A binder for the maleylpyruvate isomerase N-terminal domain-containing protein of a Chloroflexota bacterium faces mixed chemistry. The site spreads over helices and loops where greasy side chains lie among charges and exposed backbone. Covering the greasy parts is favourable, but polar groups stripped of water need new partners.

Target sequence: MTNPQQEQAQRERLRRLAERVTDEQLATPLGEHWTVSVALAHMAFWDRRVVAQLAKWERDGRGPEPGDTIDSEVINDASLAQWRALARRAALQEVLEAAEACDHAVATADARLIDAVIRQQGPFTLPRAVHRAEHLDQIERAIGS

The starting design is a 66-residue minibinder with three helices: SRLEERLELLRGFFEWLFERAKKAGLSEESLENLRRRAERYEKKLEEYYKENPDGDDYEAFLKFFQ

Co-folded model of the target and the binder:
Amino acid sequence: MTNPQQEQAQRERLRRLAERVTDEQLATPLGEHWTVSVALAHMAFWDRRVVAQLAKWERDGRGPEPGDTIDSEVINDASLAQWRALARRAALQEVLEAAEACDHAVATADARLIDAVIRQQGPFTLPRAVHRAEHLDQIERAIGS
Amino acid sequence: SRLEERLELLRGFFEWLFERAKKAGLSEESLENLRRRAERYEKKLEEYYKENPDGDDYEAFLKFFQ
Repeated sequence: MTNPQQEQAQRERLRRLAERVTDEQLATPLGEHWTVSVALAHMAFWDRRVVAQLAKWERDGRGPEPGDTIDSEVINDASLAQWRALARRAALQEVLEAAEACDHAVATADARLIDAVIRQQGPFTLPRAVHRAEHLDQIERAIGS
Repeated sequence: SRLEERLELLRGFFEWLFERAKKAGLSEESLENLRRRAERYEKKLEEYYKENPDGDDYEAFLKFFQ
């Protein structure tokens, strides 16, 4: 299976989850501090961050500088209250839109940014299909499907 | 296995990115750095599944996949 086909398969898996998940299941706990809906909001946030980062690099005509790093643990901790406050069904709609936008942005990124991606040491270089597959596995385990 | 499925996804992404980097004419140093990054991610996945074979420690999962 090609990489675009792998990405499409995980987006389709996410869409099927969104079609069947109940409001109660969205409130299901994941670990001590999260719920299914928080995990979906988290996935959407990081996909949107990739889109925004690529758009910024294209506008600037250059990729990240050496030493440009992010602390994803701090960002997740700072965002948690907002993710909890987001309406559960809004999180579902956003995660689908964000995944589509992110996969498209990565697939169409300017070839000159490939070197910048290689040198970046943040979550941008994490394959999005892997990230989605892992979160979907945890979500499906938690809701019993 | 779940590890094998995830390695397939990971390898698929880096192979695709590697071919794009090659076609864009990036240096051999850049291509080698890409291979090293791919290897680091594979080792992290293997370590995660070795330490969490049942996949039931969501906090540990988040540290690997944020």

All structures and outcomes here are computed by comparing predicted complexes, and none is measured. Each variant makes substitutions in the template, the best binder so far. Substituted residues are always the binder's, and the partners they contact are the target's.

Q: Is binding predicted to improve with leucine 10 to serine, phenylalanine 13 to leucine and arginine 37 to serine?

A: No, it is far worse. In helix 1, Leu13 keeps its predecessor's partners, but Ser10 hardly reaches the target's Pro127 and Val130. In helix 2, Ser37 loses hydrogen bonds to Ile118, Gln120 and Thr125. Both serines may be too short.

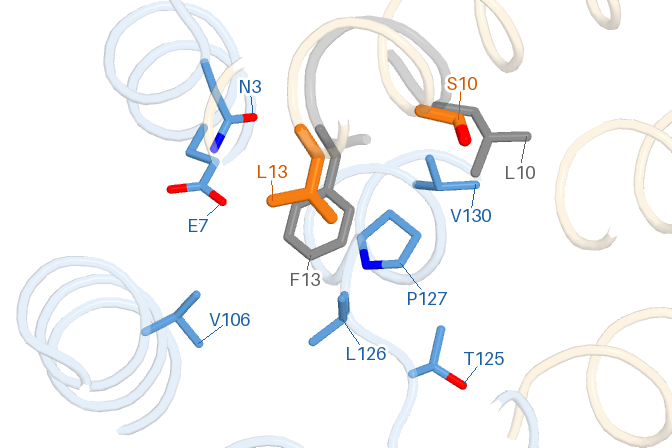
Phenylalanine 13 to leucine and leucine 10 to serine, old side chains gray and new orange, with target Pro127 and Val130 in blue. These views use one predicted model apiece and draw its polar contacts as dashes; a bond that most other predictions lack is treated as absent in the text.

Q: What is the predicted consequence of arginine 6 to alanine, phenylalanine 14 to glycine and glutamine 66 to histidine?

A: Greatly reduced binding, with no reliable pose. Alanine cannot keep Arg6's salt bridges to target Glu134 and Asp137, and the terminal Gln66 bond to Asn76 is at risk. Glycine may also loosen helix 1.

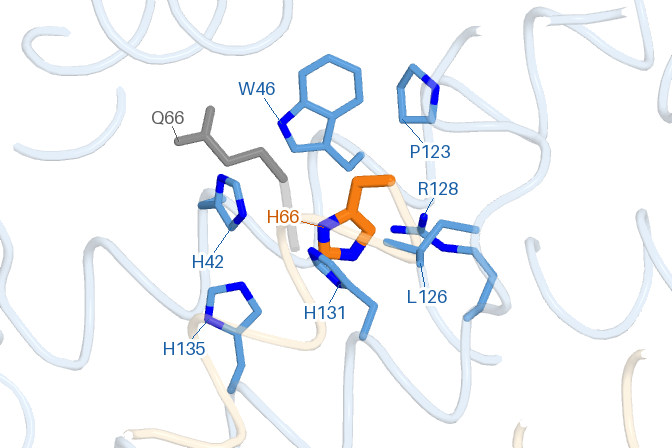
Glutamine 66 to histidine, laid onto the template's pose near target Trp46 and His131.

Q: Do leucine 9 to threonine, tryptophan 16 to tyrosine and alanine 24 to valine raise, lower or preserve predicted binding?

A: They lower it sharply, leaving the binder's placement uncertain. In the template's first helix, Leu9 covers target Gln6 and Val130, while Trp16 covers Asn3, Val106 and Ala107. Smaller, more polar replacements probably bury less surface.

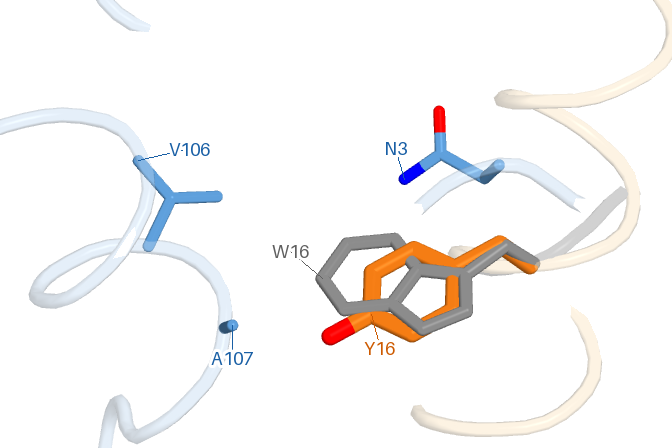
Tryptophan 16 to tyrosine, overlaid on the template's pose beside target Asn3, Val106 and Ala107.

Q: Stronger, weaker or unchanged: where do predictions put arginine 6 to isoleucine, phenylalanine 14 to threonine and arginine 20 to methionine?

A: Much weaker, without a dependable pose. Arg20 in helix 1 donates hydrogen bonds to the target backbone at Val106, Ala107 and Ala109. Methionine cannot, though the other substitutions may share the blame.

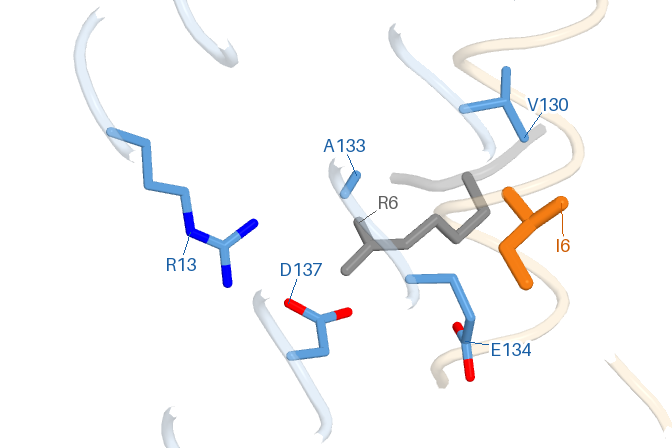
Arginine 6 to isoleucine near target Ala133, Glu134 and Asp137.

Q: Is better binding expected from leucine 34 to phenylalanine, glycine 55 to serine and phenylalanine 65 to arginine?

A: No, far worse, and no convincing complex emerges. Arginine brings charge to where Phe65, in the binder's tail, covers target Val130 and Glu134. A ring at position 34 might also crowd target Ile118.

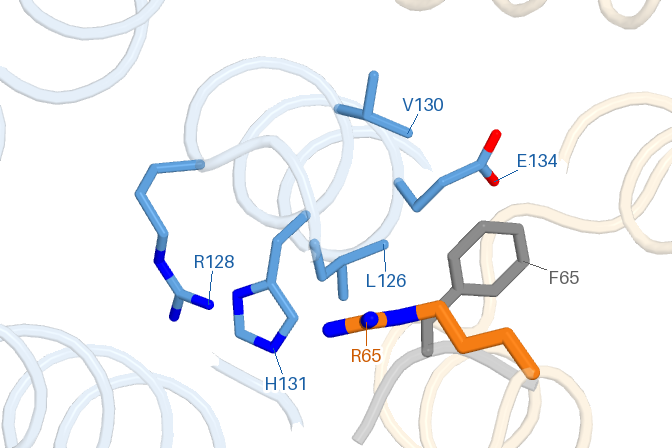
Phenylalanine 65 to arginine, laid onto the template's pose near target Val130, His131 and Glu134.

Q: How does modelled binding respond to arginine 6 to alanine, glutamate 59 to leucine and leucine 62 to phenylalanine?

A: It falls steeply, and the pose is unresolved. Alanine removes Arg6's salt bridges and much of its packing surface. In helix 3, Glu59 is peripheral, but phenylalanine may fit target Trp34 less well than Leu62 does.

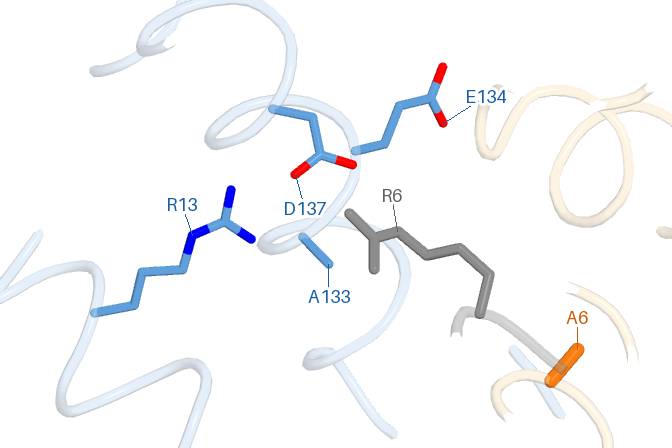
Arginine 6 to alanine beside target Glu134 and Asp137.

Q: Is predicted affinity raised, lowered or preserved by leucine 9 to valine, phenylalanine 13 to lysine and leucine 17 to isoleucine?

A: Greatly lowered, with no trustworthy placement. Lysine puts a charge where Phe13 rests on target Pro127. Valine and isoleucine branch near the backbone, which may weaken helix 1 and its packing against target Val130 and Ile114.

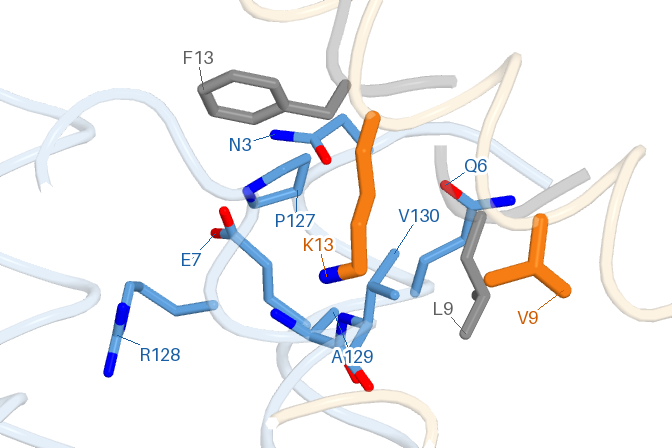
Phenylalanine 13 to lysine and leucine 9 to valine, overlaid on the template's pose near target Pro127 and Val130.

Q: Do glutamate 8 to arginine, leucine 17 to phenylalanine and tyrosine 58 to glutamate make a stronger, weaker or unchanged predicted binder?

A: A much weaker one, of uncertain pose. Tyr58 in helix 3 lies against target Leu30, Trp34 and Gln138 and hydrogen-bonds to His135. A carboxylate probably suits that partly greasy niche poorly, and Phe17 may crowd target Ile114.

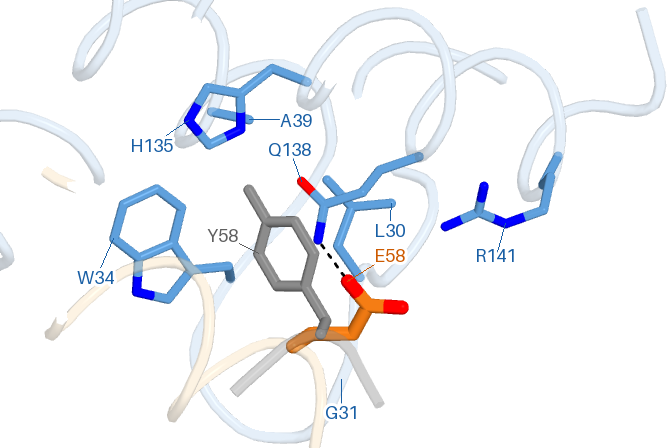
Tyrosine 58 to glutamate among target Leu30, Trp34 and His135.

Q: Does computed binding improve with leucine 9 to methionine, aspartate 54 to glycine and glycine 55 to tyrosine?

A: No, it is about the same, so the template stays. Flexible Met9 reaches additional target residues, Gln10, Ala129 and Ala133, and the loop's Tyr55 hydrogen-bonds to Asp137. Losing the Asp54 backbone bond to Arg141 and the binder's Arg2 salt bridge to Asp137 may offset these gains.

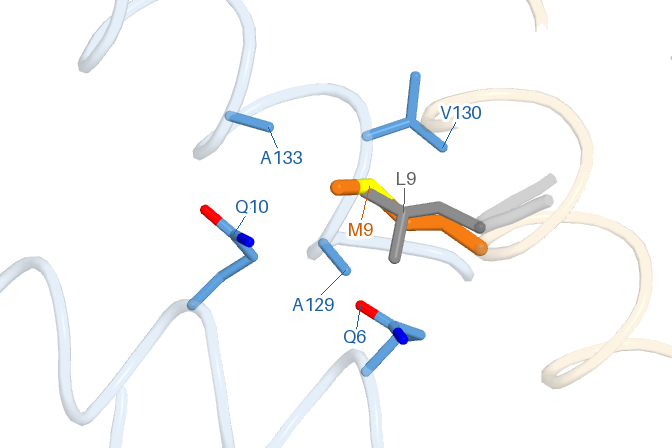
Leucine 9 to methionine near target Gln10, Ala129 and Val130.

Q: What happens to predicted binding with arginine 2 to lysine, phenylalanine 13 to serine and asparagine 33 to phenylalanine?

A: It is reduced. Lys2 keeps the salt bridge to target Asp137, and Phe33 gains packing against Ile118 and Arg119. Ser13 still touches Pro127 but loses Asn3, so the missing ring plausibly outweighs the gain.

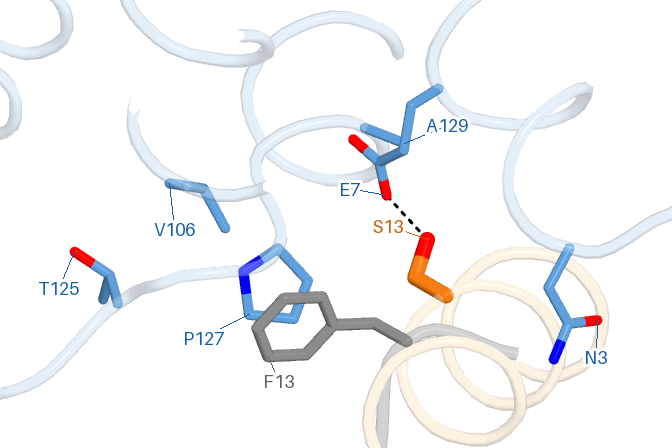
Phenylalanine 13 to serine beside target Asn3 and Pro127.

Q: Do arginine 6 to serine, leucine 10 to tyrosine and phenylalanine 61 to leucine raise, lower or preserve modelled affinity?

A: They lower it greatly, and the binder finds no clear seat. Tyrosine may be too bulky for Leu10's place against target Pro127 and Val130, while the other substitutions shrink two side chains covering target Glu134.

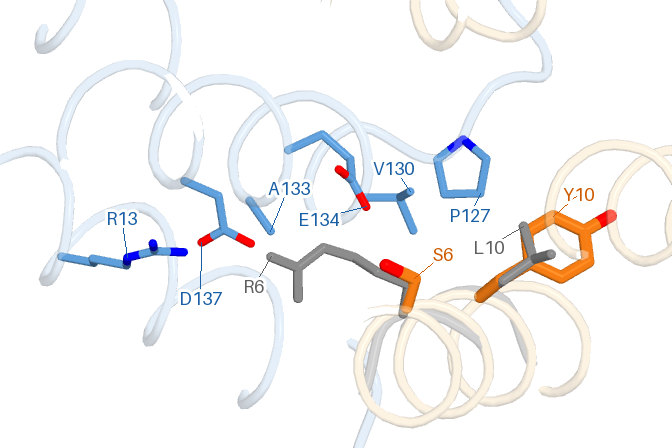
Arginine 6 to serine and leucine 10 to tyrosine, laid onto the template's pose near target Pro127, Val130 and Glu134.

Q: Stronger, weaker or unchanged: what is predicted for phenylalanine 13 to valine, serine 30 to glycine and arginine 37 to tyrosine?

A: Far weaker, with no reliable complex. Valine offers less surface than Phe13, glycine removes the hydroxyl that bonds to target Asp115, and tyrosine is unlikely to reproduce Arg37's bonds to the target backbone.

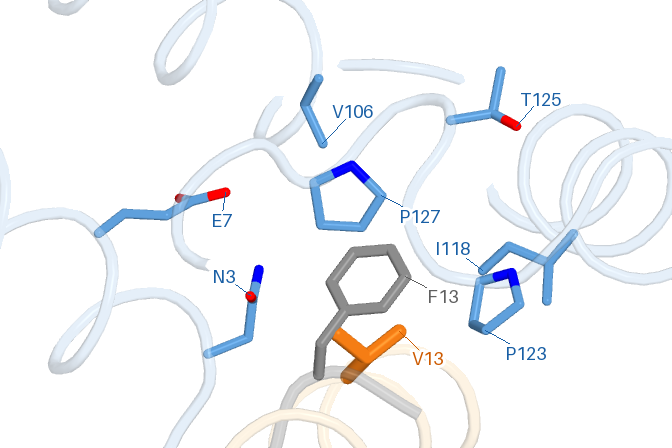
Phenylalanine 13 to valine near target Asn3 and Pro127.

Q: Is binding predicted to be better with arginine 20 to lysine, tyrosine 58 to isoleucine and leucine 62 to asparagine?

A: Yes, better, and all three substitutions enter the template. Lys20 keeps bonds to the target backbone at Ala107 and Ala109, and Ile58 maintains nonpolar contact with Trp34. Asn62 trades packing against Trp34 for hydrogen bonds to His42 and His135. An amide plausibly suits those histidines, but its contribution is not isolated.

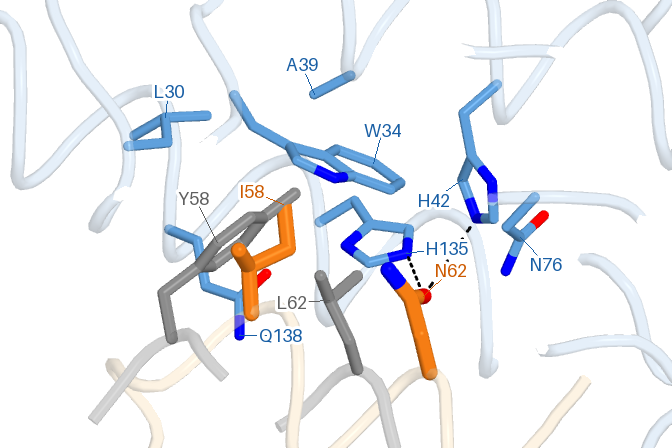
Tyrosine 58 to isoleucine and leucine 62 to asparagine among target Trp34, His42 and His135.

Q: What is the computed effect of glutamate 59 to asparagine, phenylalanine 65 to asparagine and glutamine 66 to glutamate?

A: Reduced binding. In the new template, Phe65 meets target Phe124, and Gln66 bonds to Trp46 and Arg128. Those contacts disappear, and hydrogen bonds from Asn59 to Asn76 and Asn65 to Thr125 apparently do not compensate.

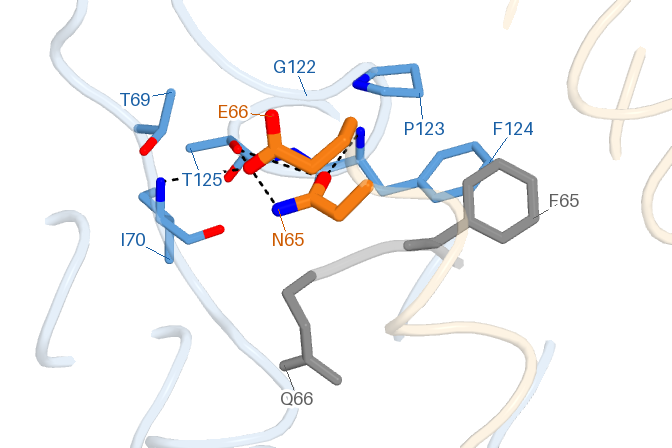
Glutamine 66 to glutamate and phenylalanine 65 to asparagine near target Pro123, Phe124 and Thr125, with the old binder laid onto the new pose.

Q: Is expected binding raised, lowered or preserved by lysine 20 to tyrosine, leucine 26 to isoleucine and asparagine 62 to isoleucine?

A: Sharply lowered, leaving the pose in doubt. The variant removes both the amine that meets the target backbone and the amide that meets its histidines. Ile26 may also disturb the binder loop's fit against target Arg112 and Asp115.

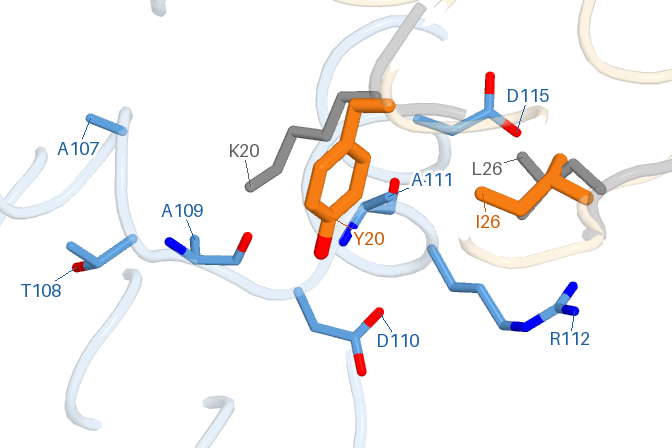
Lysine 20 to tyrosine and leucine 26 to isoleucine, overlaid on the template's pose near target Ala107, Ala109 and Arg112.

Q: Do arginine 6 to leucine, leucine 34 to isoleucine and arginine 40 to phenylalanine give a stronger, weaker or unchanged modelled binder?

A: A stronger one, which becomes the template. Leu6 gives up the salt bridges yet nestles against target Ala133 and Glu134, suggesting that fit can stand in for charge here. Ile34 makes firmer contact with Ile118. Phe40 has no consistent partner, so contacts cannot explain any part it plays.

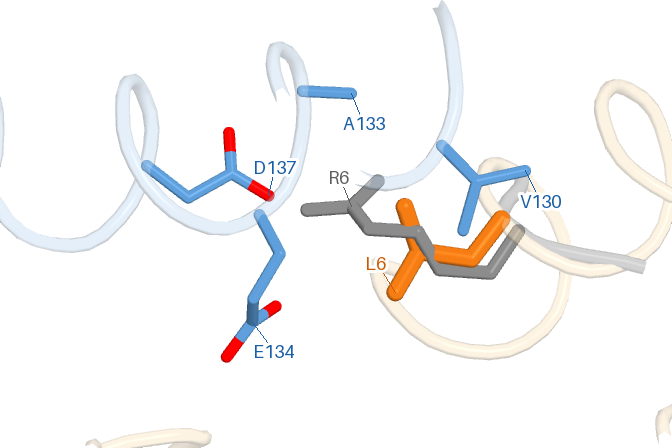
Arginine 6 to leucine beside target Ala133 and Glu134.

Q: Does predicted binding improve with leucine 10 to lysine, phenylalanine 13 to asparagine and tyrosine 41 to alanine?

A: No, it is far worse, with no credible pose. Together the original side chains cover target Phe124, Leu126, Pro127 and Val130, and Tyr41 in helix 2 bonds to the Gly122 backbone. Polar or tiny replacements probably leave this patch poorly covered.

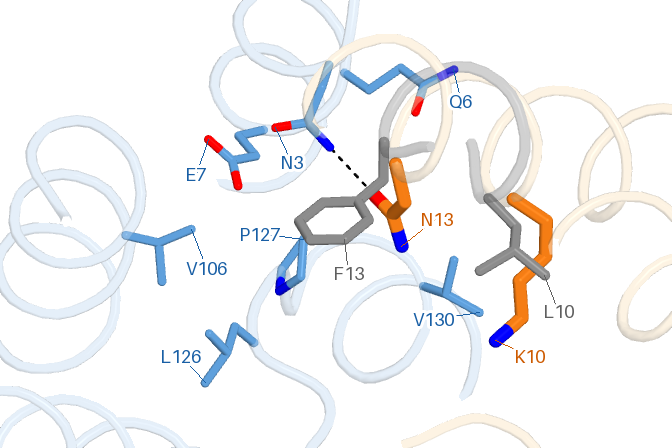
Phenylalanine 13 to asparagine and leucine 10 to lysine near target Leu126, Pro127 and Val130.

Q: What consequence is expected from phenylalanine 13 to isoleucine, glutamate 29 to proline and phenylalanine 61 to methionine?

A: Greatly reduced binding. Ile13 touches target Asn3 and Pro127 but loses Phe124 and Leu126. Pro29 in helix 2 forfeits a salt bridge to Arg119, and Met61 loses His131. The binder's Leu6 also loses its packing, suggesting a wider disturbance.

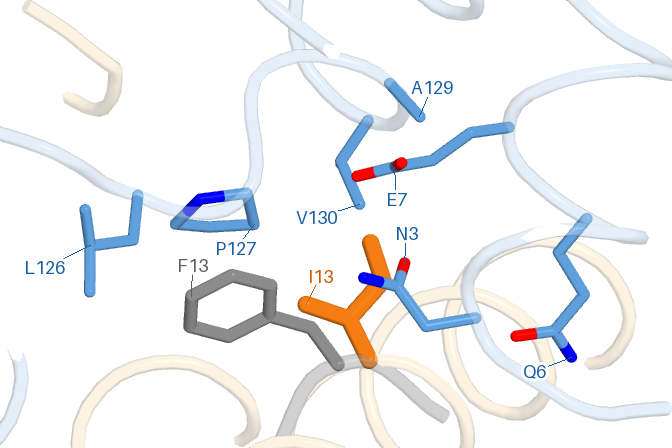
Phenylalanine 13 to isoleucine near target Asn3, Leu126 and Pro127.

The best design overall carries Leu6, Lys20, Ile34, Phe40, Ile58 and Asn62. It has a confidently modelled interface and is predicted to bind far better than the start.

Final sequence: SRLEELLELLRGFFEWLFEKAKKAGLSEESLENIRRRAEFYEKKLEEYYKENPDGDDIEAFNKFFQ

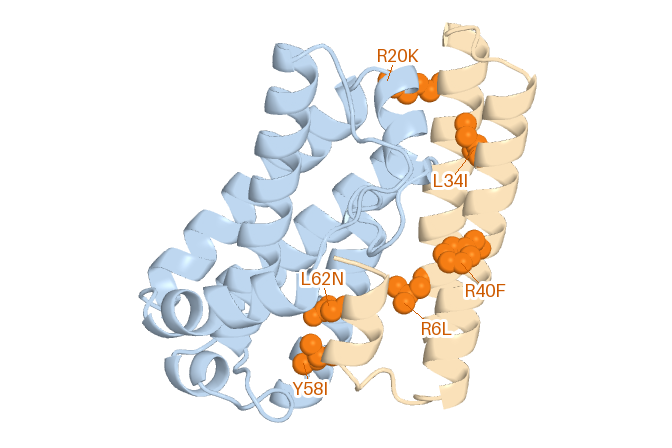
The final complex, with the target pale blue, the binder pale orange and side chains that differ from the start as orange spheres.

Because substitutions always come in groups, preferences at single positions are inferences. The predictions favour a nonpolar face on binder helix 1: Leu6, Leu9, Leu10 and Phe13 against the target stretch from Phe124 to Glu134, and Trp16 and Leu17 near target Val106 and Ile114. Binder Ile34 extends this cover to target Ile118, Ile58 to Trp34, and Phe61 and Phe65 to His131 and Val130.

Around that core, they favour well-placed polar groups: binder Lys20, Arg37 and Tyr41 donating hydrogen bonds to the target backbone, and the amides of Asn62 and Gln66 meeting target His135 and Trp46. Position 6 need not be charged, although variants with alanine, serine or isoleucine there fare poorly. The predictions argue against replacing Leu10 or Phe13, putting charge on greasy patches, and removing the donors that reach the target backbone.